Engineer: The target is a nucleotide-diphospho-sugar transferase domain-containing protein.

Target sequence: MAERSPGTGPETGKDMTEANRRPVASLWIGPRLHYLNQLCLKSHVDQGHPTTLYVTDDVQDAPEGVEIRPAAEIMDLDMALVARTSASFLSNVFRYKMIRKTGAIWIDCDAFCHRPFPDGMDYVFGEHGLSGALNCGVIGLPQRCEVMDQLLNYYDNLPDYPEWWNKRQRKKMDKQPDKLSHAAKIYATERTAFGPQAFTHFARVTGIIKNALPRAGLYPVPFQLNDVFFDPYGRVEGHFTDETLSVHLYTNGTRRWWRKHVPPPGSYAFRMCEQVGIDPSLALEE

Starting minibinder: MKIDLKKMTPEERLAYFDNSPAAGEEFLRALAEQIPDEDKQAEIVRPLVANSPNAHRLVSEVF

The predicted pose of the binder on its target:
């Protein structure tokens, strides 16, 4: 009979089971992921978070350990609806309905998990830019809370203009093509209106904004420096603190050249692909 | 004495940015005010980071 030594488990000091970590979830509209999205989703699995990707299409290229579920479990969402409204609008409605239904932390598919999200942290969101503005790359909220009630009511009852817009923004919206839906006009005027702007506004109105993590918590690298992830000599770790939980890669702001090519060896994107076991050559933008 | 970024060439932007740390900070605050689109902000910042040794730090401090 073979004797088993105490403490000879496969763990390296991490618990990889679902029992110890809060679930996280995201949404993918479309059939194929990019390697940066695979990288970011896998990073949550590797930190021990149960990770669910809600999908509108038959996604075959999600990394190992990611659970795939129909977006329809949360809300009716298909490509025809996206085309006649706004993917930004629908994604923001989906986010809050998903949190309400499941209690999972929302993660963007381009949020890299640097450290596990702490248990018992009711509010997981953070400052992104100037003036304490928030971003929506990671949002953890109680399933029932006032800010989510106000956001969902806002999306159900869009006013003529977002109430935080000035006269210049309203005038710009008035010039949008008449054929666009109301939601599509808002998005065409300001791409961040339904996400960061709305969340920031209602977080201020309800008072939960005081719970925001500092910029280094969830958005340590400013959007304006997003090329640094592909710099072979870039040392993005200088942006990290003991409070850093997530590193937002801003893939929609990444230049097309970087999306079409494997990341340079030595770059943060390259090193993180190695760390989580993603082969970037298999999921480049066409 | 407010600069108008939309009227400056890339070379004029770099020269202004590099004149002093205070001018660089003023430039970045004007960028945030005058060009709210983050994609366009990143396009303007990119040559500054490539050509100015202080640009990475200043962008991190302002934004």

Analyst: All structures and outcomes here are computed predictions, and real binding may differ.

Engineer: What does Gln41→Met do? The binder's Gln41, in helix 3, hydrogen-bonds to the target's Gln224.

Analyst: It is predicted to destabilize the complex severely, and the binder can no longer be placed with confidence. Methionine is similar in length but lacks the amide, so losing the hydrogen bond is a plausible cause. The starting design remains the current lead.

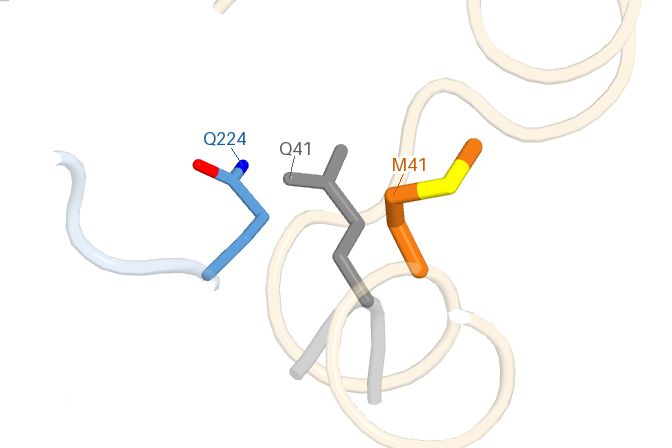
Gln41→Met beside the target's Gln224, with the old side chain in gray, the new one in orange and target residues in blue. Throughout, dashed lines are the polar contacts of just the one model drawn; the text counts only contacts that most of the models share.

Engineer: And Arg46→Met? This helix 3 arginine forms a salt bridge with the target's Asp227 and lies against Arg255, despite their like charges.

Analyst: The predicted effect is strongly negative. Methionine touches both residues but cannot form the salt bridge, and the binder's Asp37 also loses its bridge to the target's Arg191. Pairing with Asp227 seems to outweigh any repulsion from Arg255.

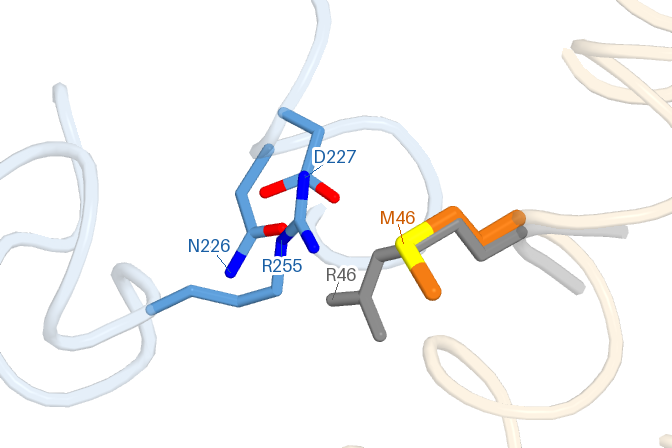
Arg46→Met with the target's Asn226, Asp227 and Arg255.

Engineer: Ala42, also in helix 3, rests on the target's Phe223 and Gln224. How does Ala42→Phe fare?

Analyst: It scores far below the current lead, with no reliable binding position. A bulky, rigid ring probably cannot fit where the helix lies against the target.

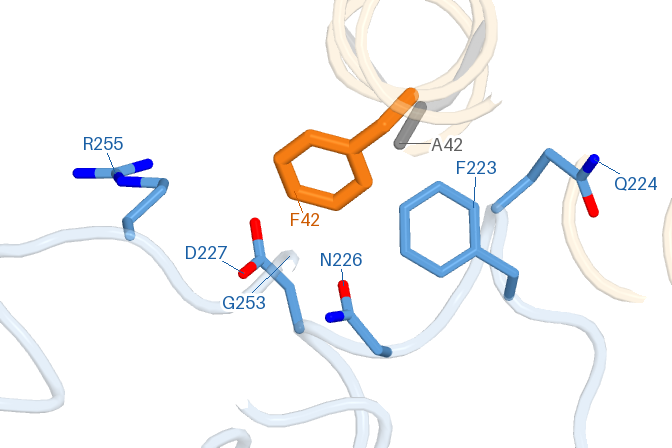
Ala42→Phe with the target's Phe223, Gln224, Asn226, Asp227, Gly253 and Arg255.

Engineer: What about Asp39→Pro? Early in helix 3, Asp39 pairs with the target's Arg191 and contacts Phe223.

Analyst: The predicted effect is neutral, so the current lead stays. Proline gives up the salt bridge but sits against both residues. The charge appears dispensable, and proline is often tolerated in a helix's first turn.

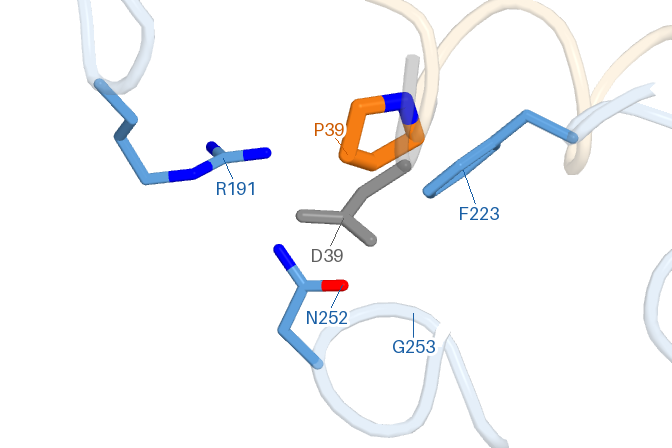
Asp39→Pro with the target's Arg191, Phe223, Asn252 and Gly253.

Engineer: Val49 in helix 3 only grazes the target's Leu225. What happens with Val49→Ile?

Analyst: That variant is predicted to destabilize the complex. Isoleucine makes fuller contact with Leu225, but the binder's Ala42 and Val45 lose their packing against the target's Gln224. The extra bulk may shift the helix, costing more than it gains.

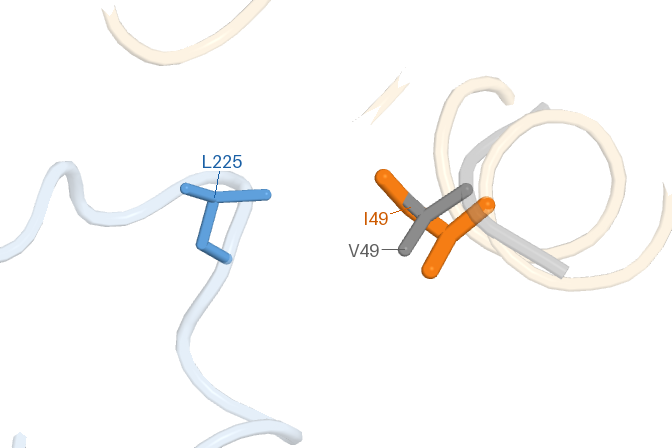
Val49→Ile next to the target's Leu225.

Engineer: Consider Glu38→Pro + Val59→Ile. Glu38, in helix 3, hydrogen-bonds to the target's His128 and touches Phe223, while Val59, in helix 4, leans on Leu225.

Analyst: Together they score far below the current lead. The contacts with Phe223 and Leu225 survive, but the His128 hydrogen bond disappears, as does the bridge from the binder's Asp37 to Arg191. Those polar losses could explain it, though neither replacement can be blamed alone.

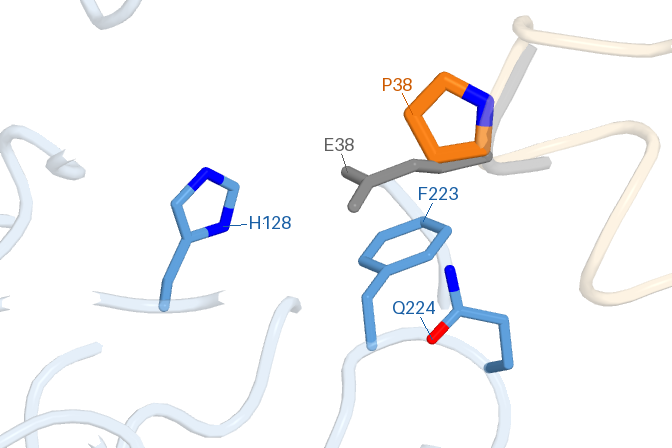
Glu38→Pro with the target's His128, Phe223 and Gln224.

Engineer: How does Gln41→Thr compare, at the glutamine that hydrogen-bonds to the target's Gln224?

Analyst: The predicted effect is negative, though milder than with methionine. Threonine keeps a hydrogen bond to Gln224, so the contacts don't explain the drop. Perhaps the longer, more flexible glutamine makes that bond with better geometry.

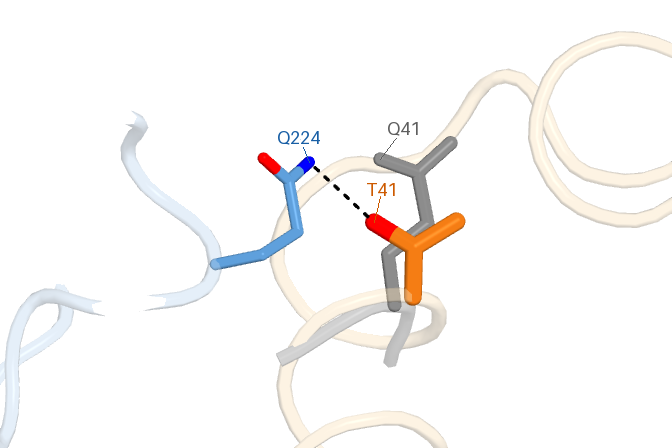
Gln41→Thr beside the target's Gln224.

Engineer: And Ala42→Asn, where the alanine meets the target's Phe223 and Gln224?

Analyst: It scores below the current lead. Asparagine keeps those contacts and adds a hydrogen bond to the Phe223 backbone, but the binder's Asp39 comes away from Phe223. This short amide may make its bond only by disturbing the neighboring fit, and asparagine suits helices less well than alanine.

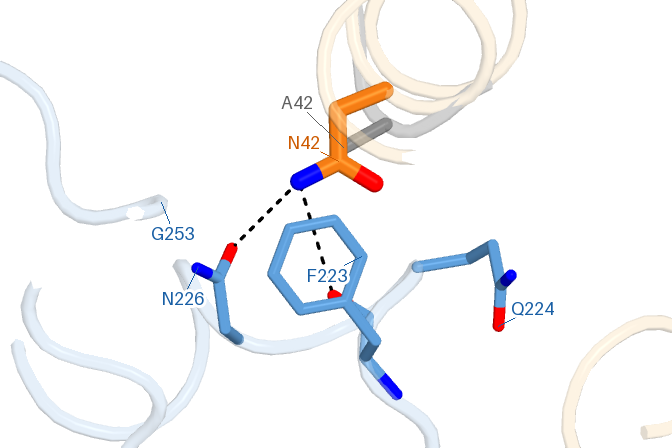
Ala42→Asn with the target's Phe223, Gln224, Asn226 and Gly253.

Engineer: His56, in helix 4, nestles against the target's Leu225, Val228 and His239, and hydrogen-bonds to His239. What does His56→Tyr do?

Analyst: It is predicted to stabilize the complex, and this variant becomes the current lead. Tyrosine keeps the same partners and the hydrogen bond, so no new contact accounts for the gain. Its larger ring may cover this mostly hydrophobic patch more fully.

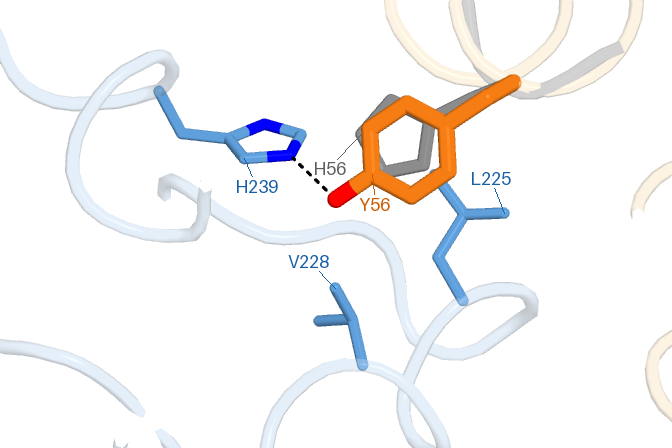
His56→Tyr with the target's Leu225, Val228 and His239.

Engineer: With Tyr56 in place, what about Asp39→Leu + Arg46→Leu? Here Asp39 touches the target's Phe223, and Arg46 still pairs with Asp227 alongside Arg255.

Analyst: The pair has a negative predicted effect. Leu39 keeps the Phe223 contact, while Leu46 hardly reaches Asp227 or Arg255. The replacements aren't separated here, but the missing salt bridge is the likelier cause, given the result with methionine at 46.

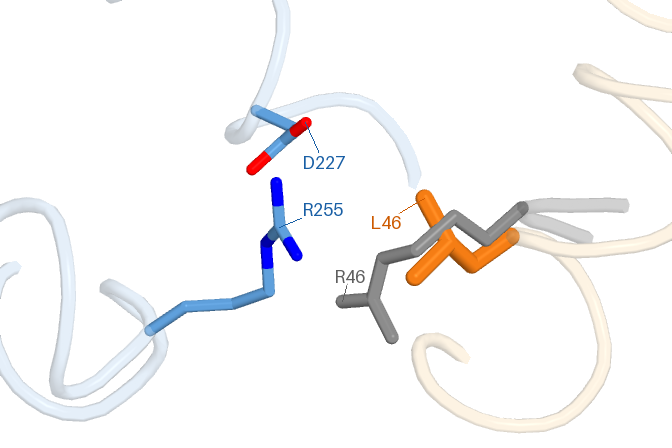
Arg46→Leu with the target's Asp227 and Arg255.

Engineer: Phe63, at the binder's C-terminus, lies on the target's Pro222 and Gln224. How does Phe63→Leu do?

Analyst: It scores below the current lead. Leucine retains Gln224 and gains a backbone hydrogen bond to the target's Arg215, but loses Pro222. Aromatic rings stack well on proline, and the smaller side chain probably cannot replace that surface.

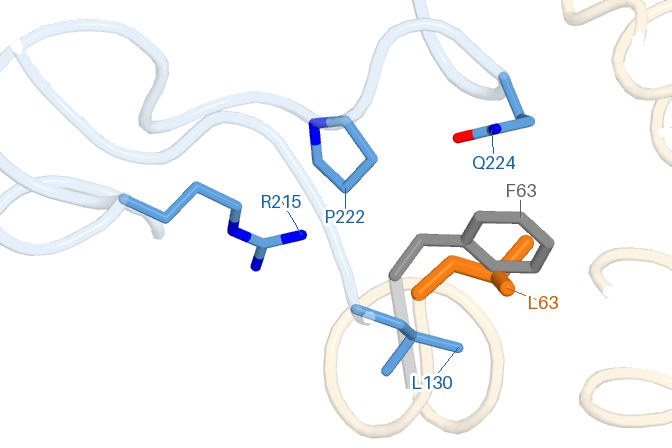
Phe63→Leu with the target's Leu130, Arg215, Pro222 and Gln224.

Engineer: Lys40, in helix 3, has no lasting contact with the target. What comes of Lys40→Arg?

Analyst: The prediction is essentially unchanged, and the current lead stays. Arginine finds no stable partner either, as might be expected when the charge is conserved outside the contact surface.

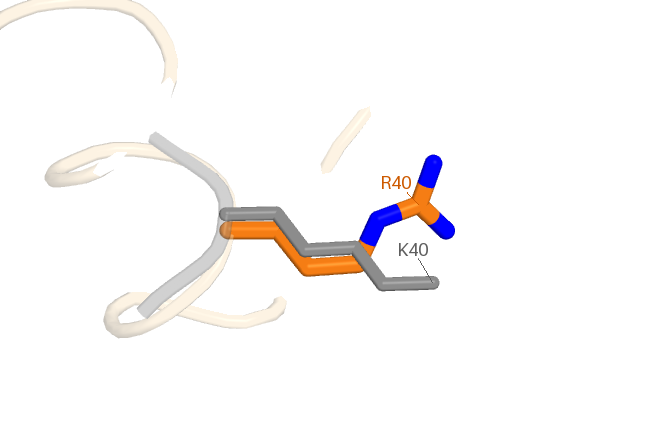
Lys40→Arg, with no target residue near enough to be drawn.

Engineer: What about Arg29→Phe + Ala42→Gln? Arg29, in helix 2, just brushes the target's Leu130, and Ala42 now rests on Phe223.

Analyst: The predicted effect is positive, and both replacements join the current lead. Phe29 settles against Leu130, a natural hydrophobic partner. Gln42 contacts Phe223 and Gln224, and hydrogen-bonds to the target's Asn226 and the backbones of Phe223 and Gly253. The binder's Arg46 also gains a hydrogen bond to the Gly253 backbone, while Asp39 loses touch with Phe223.

Glutamine may reach polar partners that asparagine is too short for, while bending in ways phenylalanine cannot. Still, the gain belongs to the pair, since neither replacement appears alone.

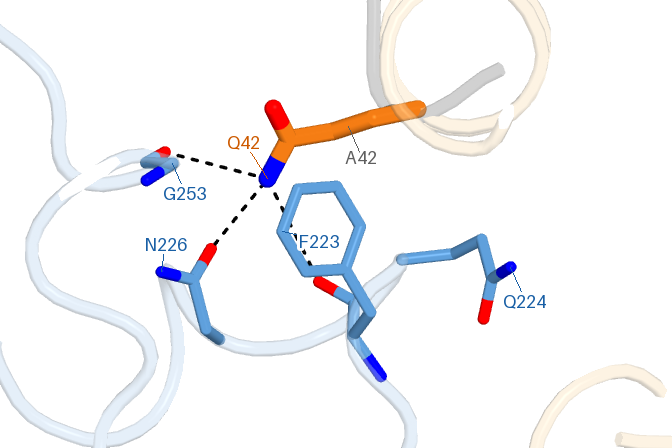
Ala42→Gln with the target's Phe223, Gln224, Asn226 and Gly253.

Engineer: In this lead, Asp39 makes only its salt bridge with the target's Arg191. What does Asp39→Tyr do?

Analyst: This variant scores above the current lead and takes its place. Tyrosine lies against Arg191, Phe223 and Asn252, and the binder's Gln42 now packs against Gly253 too. Proline suggested that the charge is expendable, and a broad ring seems to add coverage that proline and leucine do not offer.

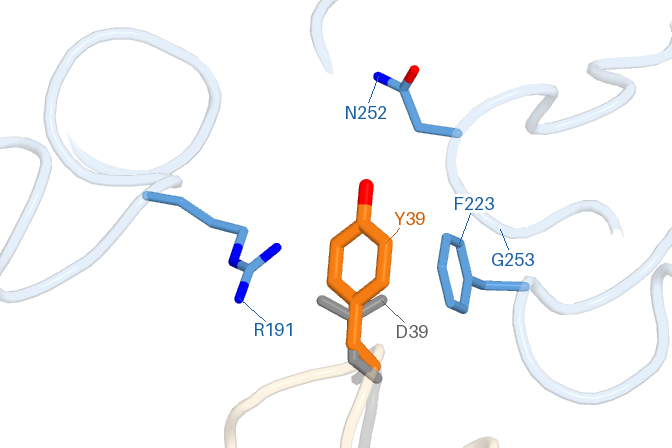
Asp39→Tyr with the target's Arg191, Phe223, Asn252 and Gly253.

Engineer: And Tyr56→Gln? The tyrosine covers the target's Leu225, Val228 and His239, with a hydrogen bond to His239.

Analyst: A large destabilization of the complex is predicted, so Tyr56 stays. Glutamine preserves the hydrogen bond but none of the packing. Elsewhere, the binder's Arg46 gains packing against Asp227, while Glu38 loses its bond to His128. Since histidine and tyrosine both cover this patch, the ring appears to be what glutamine is missing.

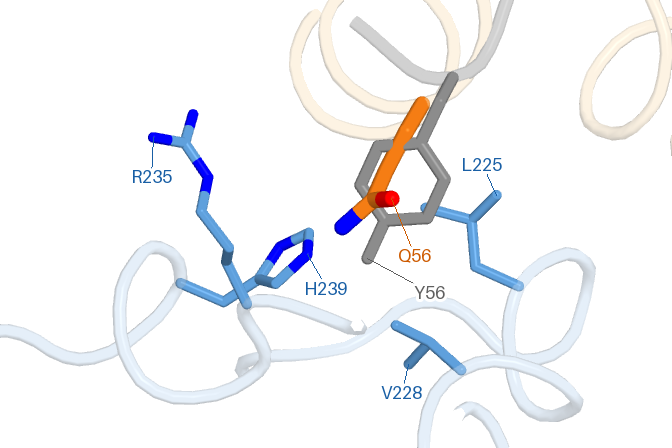
Tyr56→Gln with the target's Leu225, Val228, Arg235 and His239.

Engineer: Which design is best overall?

Analyst: The one carrying Arg29→Phe + Asp39→Tyr + Ala42→Gln + His56→Tyr. It scores far above the starting design, and its interface is predicted with confidence.

Its sequence: MKIDLKKMTPEERLAYFDNSPAAGEEFLFALAEQIPDEYKQQEIVRPLVANSPNAYRLVSEVF

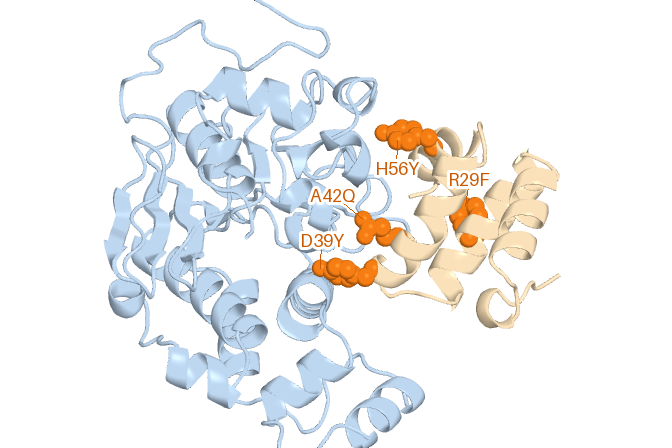
The whole final complex, with the target in pale blue, the binder in pale orange and the side chains that differ from the start as orange spheres.

Engineer: What does this target want from a binder?

Analyst: The predictions favor a polar center with aromatic rings around it, built on the target's loop from Pro222 to Leu225. In the center, they favor the binder's Gln41 bonding to Gln224 and Arg46 pairing with Asp227. Around these, they favor Tyr39 against Arg191, Phe223 and Asn252, Tyr56 on Leu225, Val228 and His239, and Phe63 on Pro222. Gln42, reaching Asn226 and the target's backbone, and Phe29, on Leu130, are favored as a pair.

The best design also retains the binder's Asp37 and Glu38, which engage the target's Arg191 and His128, and Val45 and Val59, which pack on Gln224 and Leu225.

The predictions disfavor nonpolar side chains at binder positions 41 and 46, threonine at 41, phenylalanine or asparagine at 42, extra bulk at 49, and loss of the ring at 56 or 63. A hydrogen bond gained or kept is not expected to make up for the packing lost around it.